The binder covered a patch of β-strands and adjoining loops on a putative DNA-binding protein from Desulfovibrio sp. TomC. The strands offered mostly aliphatic side chains, with an aspartate among them, while the loops supplied arginines, a proline and a glutamate.

Target sequence: MEPVIRRHALVGIDRARATLDGGQLYALDIVPEGLVLIRVMVDTGAQRYVLQPENGQPPRHYPFASSGLTSLGRVVWVIQEL

The binder was an antibody Fv, and it began as: VH: EVQLVESGGGLVQPGGSLRLSCATSGYTSDFYYIHWVRQAPGKGLEWVASIFNLVDYTNYNQRFKGRFTISLDKSKRTAYLQMNSLRAEDTAVYYCASRQGSIFQYWGQGTLVTVSS VL: DIQMTQSPSSLSASVGDRVTITCRASQSLLYNGRNYLHWYQQKPGKAPKVLISYASSLESGVPSRFSGSGSGTDFTLTISSLQPEDFATYYCQHNYGSRATFGQGTKVEIK

Backbone model:
């Protein structure tokens, strides 16, 4: 998350907005990795979520029906030094 | 650097209760993802519980069947493990640990809990 | 839940020996091209320390005599030339989301 969220940043998570919308950052508990803050893309044609790491690692794919992904909420603000 | 310091261990009778503390410092933006892991004398490591305090997300090892509760006080930067209805088999060193993704990167030195008559 | 079994439970070896420890999982730990199996070293009276992540990636500051291999369900930690400071207990670890599971451990004693 460093290009968008620096290591010393404070983040705000809105758990009421846990539904995964394309292009947004979320706090997720994913199998097997565990807790991540990651950008989610929605591929309606393939019926899966695509998790986009910021560091150039390959995206991770989770079918909509997967039980291996729990949304904890959307990242809605970040406070960090300019 | 991340630092974790456990306290609150000691001798307690069966059926008793004890609250462990894990004081944390040096955290970055993933500061609030704390785990408790225990180790009975001469035995292996056993995961107990985790908390992601930004959204009050907790997980427990079902083996402890609601006897243990993890919590975190952000203002004190301290995680807690409340242990109730203690049994002799709960005798162990209790570690708090901070997880980076899939890996337990930072550990405290542990606090000993002895459950004995 | 995924069960992990280490072999052997303990071993004794001489300085300079090659030591091999295995970890077998009840299900594949390979997800999206990565093996979610990690190795830790614990010396007496100390907290565990991660040695190898994702089956084969050597952590910073860990001597090159340590290596990890394997994929899927079968994994191996190797110490190519055992040193006196390698007296410790070694654990494999996997997580399933926030939950974590450790192998029962392998105690390595130096003679």
């Amino acid at each position: 998350m460093e290009p968008v969220i620096r290591r010393h940043a404070l983040v705000g998570i809105d758990r009421a907005r846990a539904t995964l919308d394309g292009g947004q950052l979320y706090a997720l508990d994913i199998v097997p990795e565990g807790l991540v803050l990651i950008r989610v893309m929605v591929d309606t044609g393939a019926q899966r979520y695509v998790l986009q790491p910021e560091n150039g690692q390959p995206p991770r794919h989770y079918p909509f029906a997967s039980s291996g992904l729990t949304s904890l909420g959307r990242v809605v603000w970040v406070i960090q030094e300019l | 650097e991340v630092q974790l310091v456990e306290s609150g261990g000691g001798l307690v009778q069966p059926g008793g209760s004890l609250r462990l503390s894990c004081a944390t410092s040096g955290y970055t933006s993933d500061f609030y993802y704390i785990h408790w892991v225990r180790q009975a004398p001469g035995k292996g490591l056993e995961w107990v519980a985790s908390i992601f305090n930004l959204v009050d997300y907790t997980n427990y090892n079902q083996r402890f069947k609601g006897r243990f509760t993890i919590s975190l006080d952000k203002s004190k930067r301290t995680a807690y493990l409340q242990m109730n209805s203690l049994r002799a088999e709960d005798t162990a060193v209790y570690y708090c640990a901070s997880r980076q993704g899939s890996i337990f990167q930072y550990w405290g030195q542990g606090t000993l809990v002895t459950v004995s008559s | 839940d995924i069960q992990m079994t280490q072999s052997p439970s303990s071993l004794s070896a001489s300085v300079g020996d090659r030591v091999t420890i295995t970890c077998r999982a009840s299900q594949s730990l390979l997800y999206n091209g990565r093996n979610y199996l990690h190795w830790y070293q614990q010396k007496p009276g100390k907290a565990p320390k991660v040695l190898i992540s994702y089956a084969s990636s050597l952590e910073s500051g860990v001597p090159s005599r340590f290596s990890g291999s394997g994929s899927g369900t079968d994994f191996t930690l190797t110490i190519s030339s055992l040193q006196p400071e390698d007296f410790a207990t070694y654990y494999c670890q996997h997580n399933y989301g926030s939950r974590a599971t450790f192998g029962q451990g392998t105690k390595v004693e130096i003679k």

Its heavy and light chains are labelled HC and LC, and residues without either label belong to the target. Numbering runs sequentially along each chain. Every structure and change in binding described here was computed, and none was measured. Each design was built on the best one so far, the incumbent, and compared with it.

The first design changed HC leucine 54 to tyrosine, HC valine 55 to proline and HC aspartate 56 to phenylalanine, all in CDR-H2. The leucine had rested on Val11 and Ile13, the valine on Ile13, Arg15 and Leu72, and the aspartate had grazed Arg15. Predicted affinity was much lower, and no reliable binding geometry emerged. Bulky rings and a rigid proline may have distorted a loop that fitted the aliphatic surface.

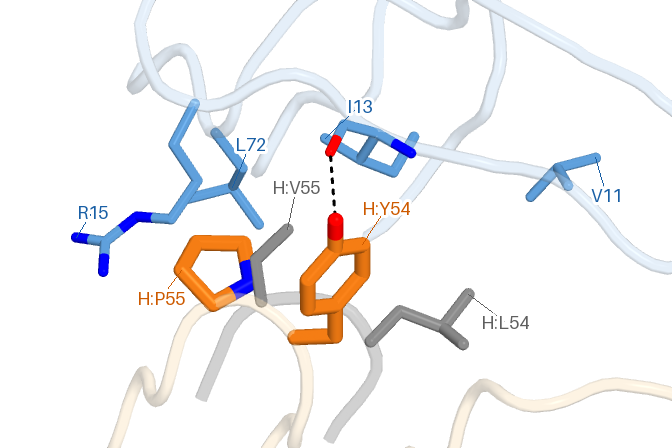
HC valine 55 to proline and HC leucine 54 to tyrosine, with old side chains gray, new ones orange, and target Val11, Ile13, Arg15 and Leu72 blue. Only one of the repeated predictions is pictured each time, with dashes for its possible hydrogen bonds; the text counts only contacts that most of the models share.

The next design took HC tyrosine 57 to asparagine. This CDR-H2 tyrosine had hydrogen-bonded to Asp29 and lain against both it and Leu72. Predicted affinity fell steeply, and the Fv could not be placed with confidence. Asparagine can donate a hydrogen bond, but it probably lacked the reach and the broad nonpolar face of the ring.

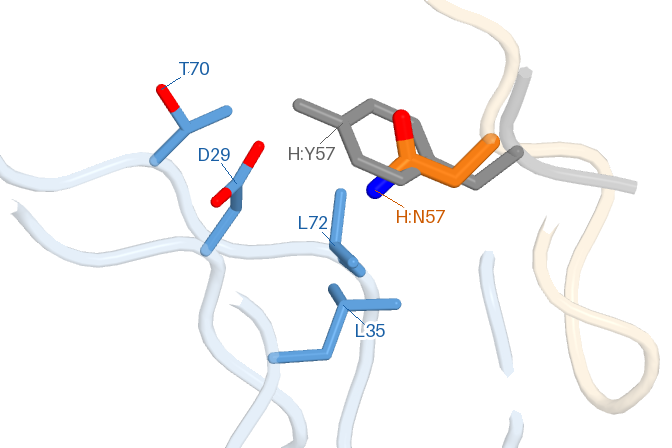
HC tyrosine 57 to asparagine, beside target Asp29, Leu35, Thr70 and Leu72.

HC phenylalanine 52 to asparagine was then combined with LC asparagine 95 to isoleucine and LC tyrosine 96 to isoleucine. The phenylalanine had touched Ile13, Leu35 and Leu72. In CDR-L3, LC Asn95 had hydrogen-bonded to the backbone of Pro32 and Glu33, and LC Tyr96 had leaned on Val31. This design had lower predicted affinity and an uncertain pose. Lost hydrophobic contact and lost hydrogen bonds were both plausible causes.

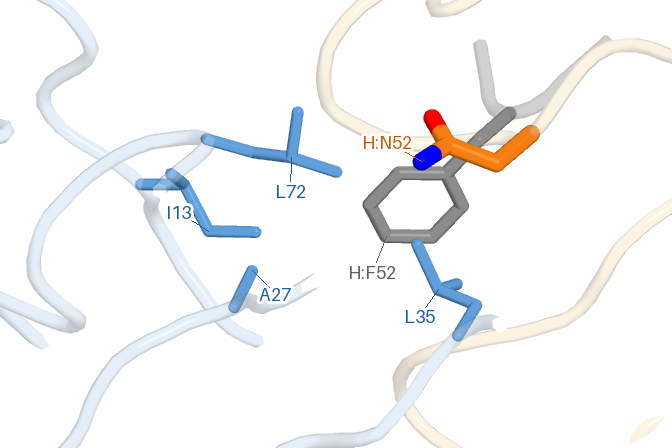
HC phenylalanine 52 to asparagine, laid onto the incumbent's pose near target Ile13, Ala27, Leu35 and Leu72.

A single substitution, LC tyrosine 96 to valine, replaced the ring beside Val31. The result was a far lower predicted affinity, without a dependable structure. A short, branched side chain apparently could not stand in for tyrosine, although the contacts did not explain why the previous design, with isoleucine here, had suffered less.

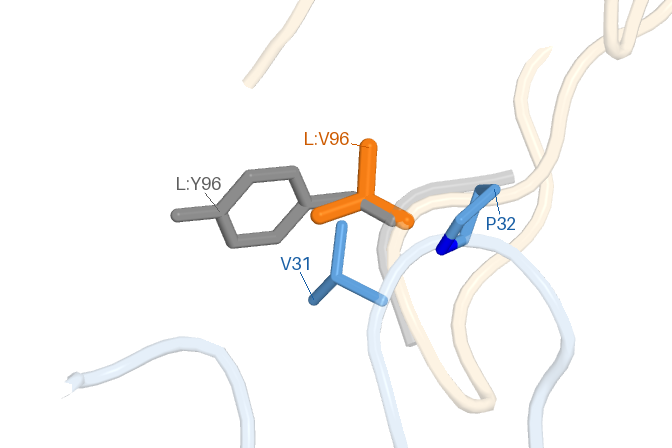
LC tyrosine 96 to valine, with target Val31 and Pro32.

Another design brought together HC serine 29 to isoleucine, HC tyrosine 57 to arginine and LC arginine 34 to lysine. The CDR-H1 serine had touched Ala9 and shared a backbone hydrogen bond with Arg7, the tyrosine had engaged Asp29 and Leu72, and the CDR-L1 arginine had sat near the like-charged Arg60. Predicted affinity came out lower, with the contacts unresolved. Arginine could in principle pair with Asp29 but may have packed less well than the ring, and lysine kept a positive charge where repulsion was possible.

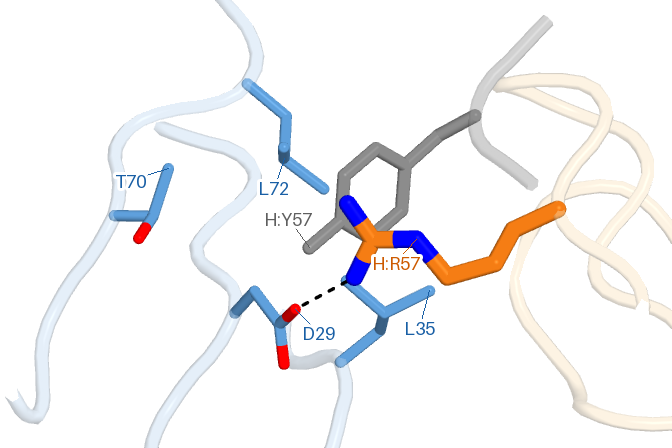
HC tyrosine 57 to arginine, among target Asp29, Leu35, Thr70 and Leu72.

Next came HC aspartate 56 to leucine, HC serine 102 to phenylalanine and LC tyrosine 31 to phenylalanine. The aspartate had only brushed Arg15, as the CDR-H3 serine had Glu33, while the CDR-L1 tyrosine had lain on Pro32. Predicted affinity dropped sharply, and no convincing pose was found. Making these positions more hydrophobic may have suited the nearby charges poorly.

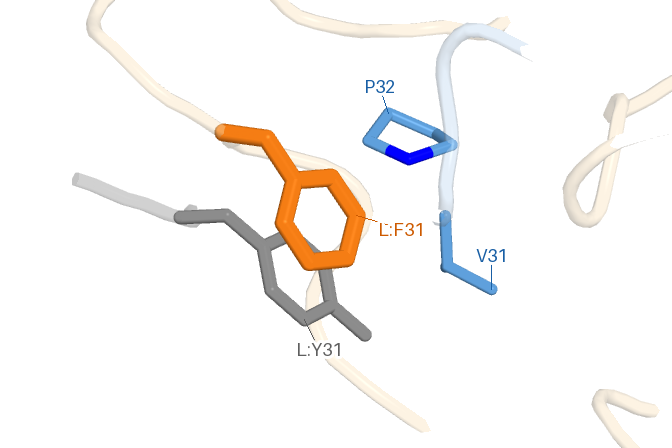
LC tyrosine 31 to phenylalanine, next to target Val31 and Pro32.

HC valine 55 to glutamate, HC tyrosine 57 to arginine and HC serine 102 to tyrosine were tried together. The valine had contacted Ile13, Arg15 and Leu72, the tyrosine Asp29 and Leu72, and the serine, faintly, Glu33. Predicted affinity was far lower and the placement unreliable. The new charges looked complementary to Arg15 and Asp29, but both positions also faced Leu72, where burying a charge would probably be costly.

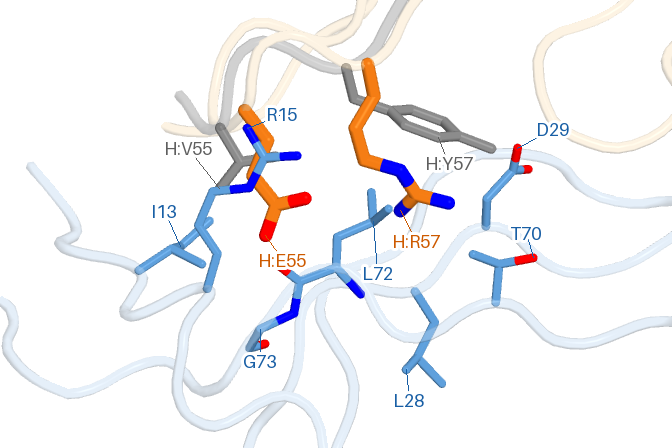
HC tyrosine 57 to arginine and HC valine 55 to glutamate, overlaid on the incumbent's pose with target Ile13, Arg15, Asp29 and Leu72.

With the starting Fv still the incumbent, the following design changed HC tyrosine 33 to serine, removing a CDR-H1 ring that had pressed on Leu35. Predicted affinity was much higher, and this design became the incumbent. The serine hardly reached Leu35, but HC Phe31 now met Leu35 and Val36, and HC Ser29 hydrogen-bonded to the backbone of Ala9. HC Thr28 lost contact with Arg7, and LC Tyr54 lost its hydrogen bond to Glu33. Removing bulk seemed to let the loop settle differently, so that a neighbouring ring took over the hydrophobic contact.

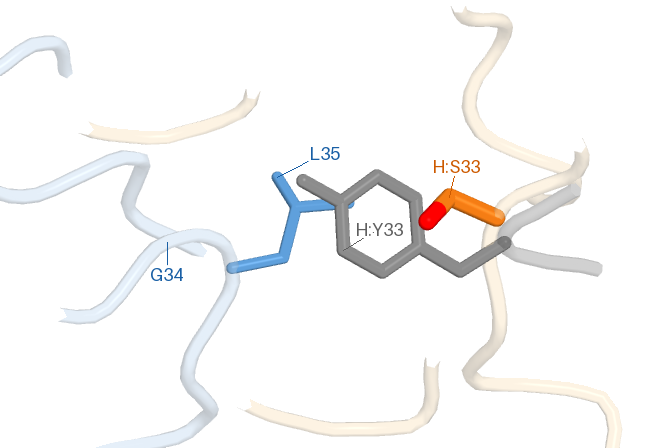
HC tyrosine 33 to serine, near target Gly34 and Leu35.

On that background, LC glycine 97 to leucine added a side chain where the CDR-L3 backbone had hydrogen-bonded to the backbone of Pro32. Predicted affinity ended up far lower. The leucine touched Asp29, Ile30 and Val31, and LC Tyr31 also reached Val31, but the backbone bond was gone. The added packing apparently could not repay the loss of the close main-chain approach that glycine allowed.

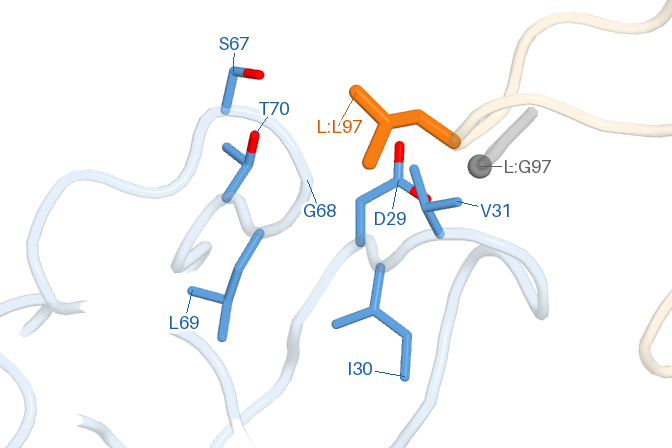
LC glycine 97 to leucine, with target residues including Asp29, Ile30 and Val31.

The next design combined HC serine 102 to aspartate, LC tyrosine 36 to phenylalanine and LC serine 98 to asparagine. HC Ser102 had skimmed Glu33. LC Tyr36 had lain against Pro32 and Glu33 and hydrogen-bonded to Glu33 and Arg60, while LC Ser98 had bonded to Asp29 through both backbone and side chain. A large fall in predicted affinity followed, leaving no trustworthy pose. The missing tyrosine hydroxyl, an acid placed near Glu33 or a disturbed fit at Asp29 could each have contributed.

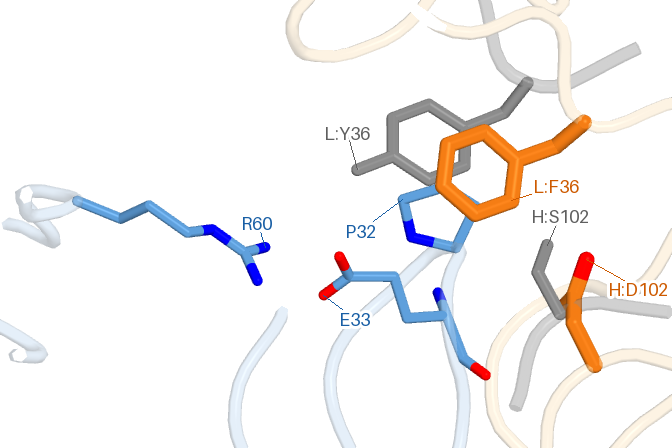
LC tyrosine 36 to phenylalanine and HC serine 102 to aspartate, around target Pro32, Glu33 and Arg60.

HC threonine 28 to valine, HC phenylalanine 52 to leucine and HC glutamine 100 to glutamate spanned the heavy-chain CDRs. In the incumbent, the threonine had touched and hydrogen-bonded to His8, the phenylalanine had covered Leu35 and Leu72, and the glutamine had lacked a steady partner. Predicted affinity was higher, and all three substitutions were carried forward alongside HC Ser33.

HC Glu100 formed a salt bridge with Arg7, HC Val28 lay against His8 and bonded to it through its own backbone, and HC Leu52 kept only Leu35. HC Ser29 now packed against Arg7, and HC Phe31 against Arg7 and Ala9. In exchange, HC Ser29 gave up its bond to Ala9, and HC Asp30 its packing on Leu10 and its bond to the Val11 backbone. The charge pair was an appealing explanation, but no design tested it alone.

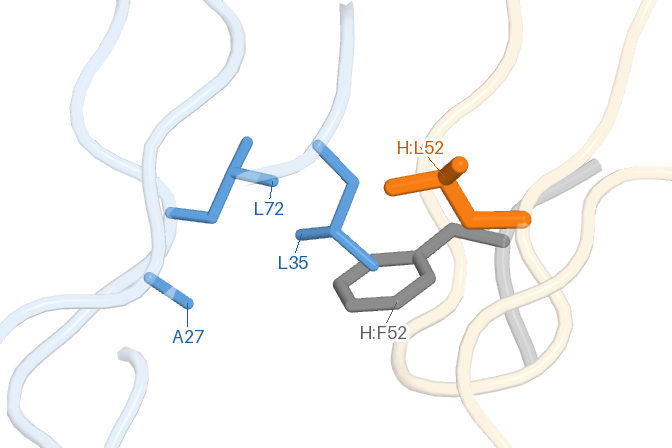
HC phenylalanine 52 to leucine, facing target Ala27, Leu35 and Leu72.

LC asparagine 95 to tyrosine altered a CDR-L3 residue that by now made only glancing contact with Pro32. Against the new incumbent, predicted affinity was much lower, and the complex was poorly defined. A residue that scarcely touches the target need not have space around it, and the asparagine may have helped shape its loop.

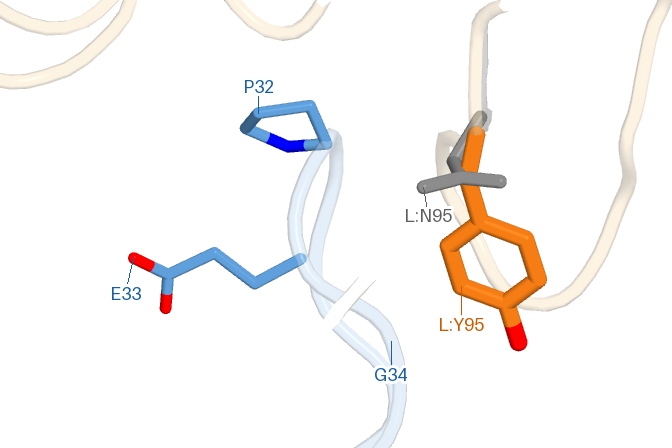
LC asparagine 95 to tyrosine, superimposed on the incumbent's pose by target Pro32, Glu33 and Gly34.

HC serine 29 to glutamine lengthened a residue that had nestled against Arg7 and hydrogen-bonded to its backbone. This lowered predicted affinity. The glutamine still touched Arg7 but made no such bond, and HC Phe31 lost contact with Ala9. A small polar residue probably fitted best so near the target's main chain, consistent with the earlier design carrying isoleucine here.

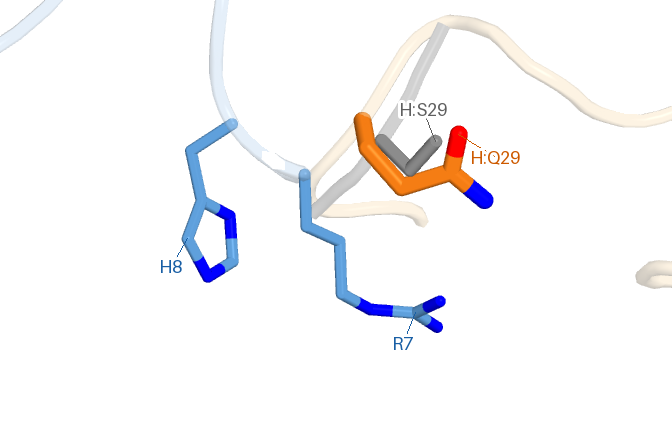
HC serine 29 to glutamine, alongside target Arg7 and His8.

A further design joined HC aspartate 30 to serine, HC tyrosine 57 to methionine and LC tyrosine 31 to glutamate. The aspartate had lightly touched Ala9 and Leu10. HC Tyr57 had hydrogen-bonded to Asp29 while lying across it, Thr70 and Leu72, and LC Tyr31 had covered Pro32. Predicted affinity was far below the incumbent's, with no clear binding mode. Losing the rings was a likely cause, since methionine lacks the hydroxyl and glutamate offers proline little nonpolar surface.

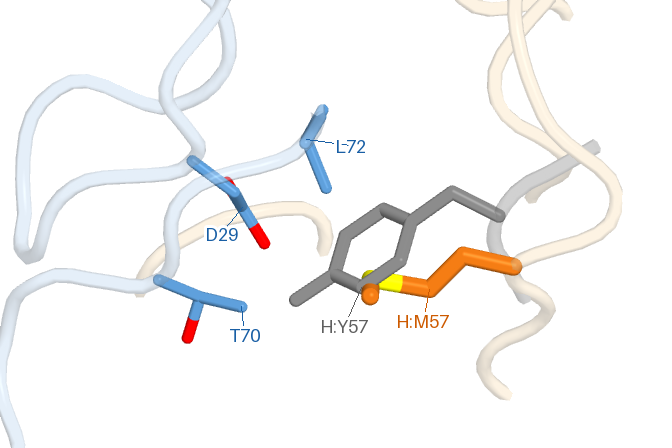
HC tyrosine 57 to methionine, with target Asp29, Thr70 and Leu72.

HC aspartate 56 to glycine removed the side chain of a residue whose backbone had hydrogen-bonded to Arg15. Predicted affinity was essentially unchanged, and the incumbent stayed. The glycine barely met Arg15, but the backbone of HC Val55 picked up a bond to it. One main-chain bond seemed to replace another, suggesting that the acidic side chain had contributed little.

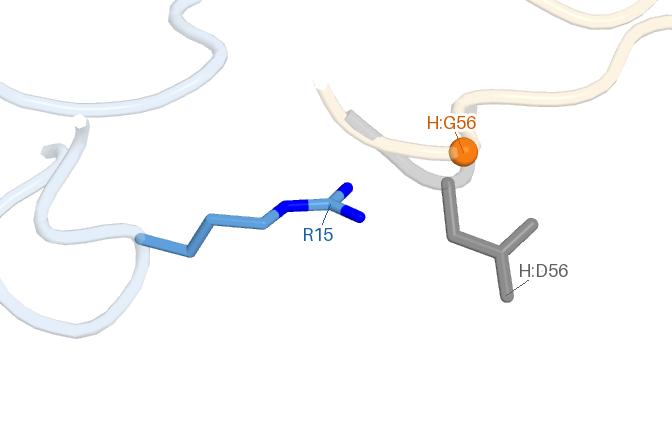
HC aspartate 56 to glycine, beside target Arg15.

LC glycine 97 to valine put a branched side chain at the position that had bonded, backbone to backbone, with Pro32. Predicted affinity was much lower, and the new contacts could not be established. As with leucine, the likeliest reading was that this part of the loop needed the small size or backbone freedom of glycine.

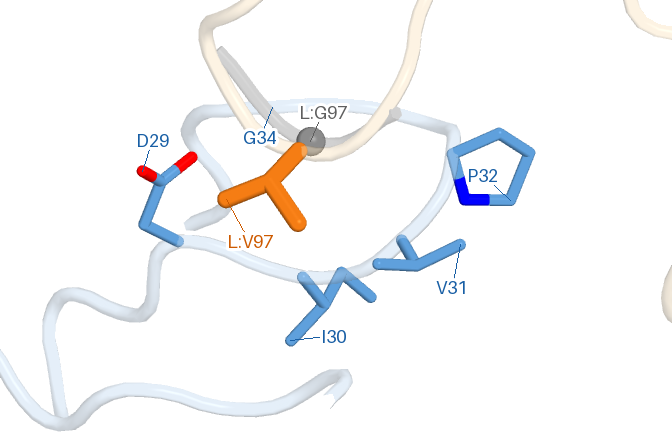
LC glycine 97 to valine, near target Asp29, Ile30, Val31 and Pro32.

The best design overall carried HC threonine 28 to valine, HC tyrosine 33 to serine, HC phenylalanine 52 to leucine and HC glutamine 100 to glutamate. Its predicted affinity was much higher than that of the starting Fv, and its interface was modelled with moderate confidence.

Its sequence was: VH: EVQLVESGGGLVQPGGSLRLSCATSGYVSDFYSIHWVRQAPGKGLEWVASILNLVDYTNYNQRFKGRFTISLDKSKRTAYLQMNSLRAEDTAVYYCASREGSIFQYWGQGTLVTVSS VL: DIQMTQSPSSLSASVGDRVTITCRASQSLLYNGRNYLHWYQQKPGKAPKVLISYASSLESGVPSRFSGSGSGTDFTLTISSLQPEDFATYYCQHNYGSRATFGQGTKVEIK

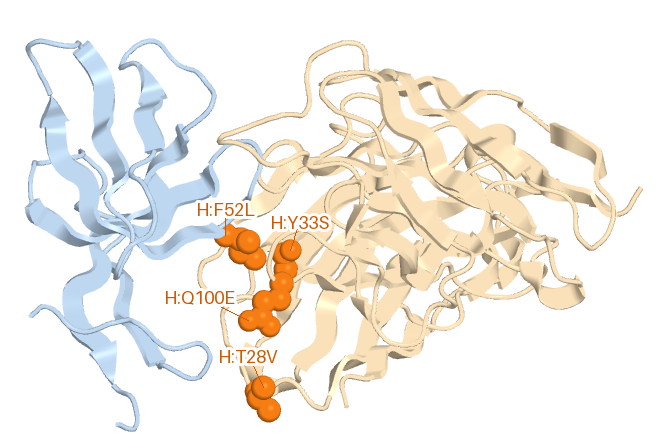
The whole final complex, with the target pale blue, the binder pale orange and the side chains that differ from the start as orange spheres.

Against this target, the predictions favored a small residue at HC 33, with HC Phe31 lying on the aliphatic surface around Leu35. Hydrophobic side chains at HC 52, 54 and 55 covered the adjoining patch, and tyrosine at HC 57 combined packing with a hydrogen bond to Asp29. At the Arg7 and His8 loop, they favored serine at HC 29, along with valine at HC 28 and glutamate at HC 100, which were tested only together with HC Leu52. Along the stretch from Asp29 to Glu33, they favored the original light chain, most clearly LC Tyr96 and LC Gly97, while the support for LC Tyr31, LC Tyr36 and LC Ser98 came from contacts and combined substitutions. HC 56 tolerated losing its side chain.

The predictions argued against bulk at LC 95 or LC 97, a longer side chain at HC 29, and every design that replaced HC Tyr57 or LC Tyr96. They also suggested caution about trading backbone hydrogen bonds for extra packing, or placing charges where the target's surface was partly hydrophobic.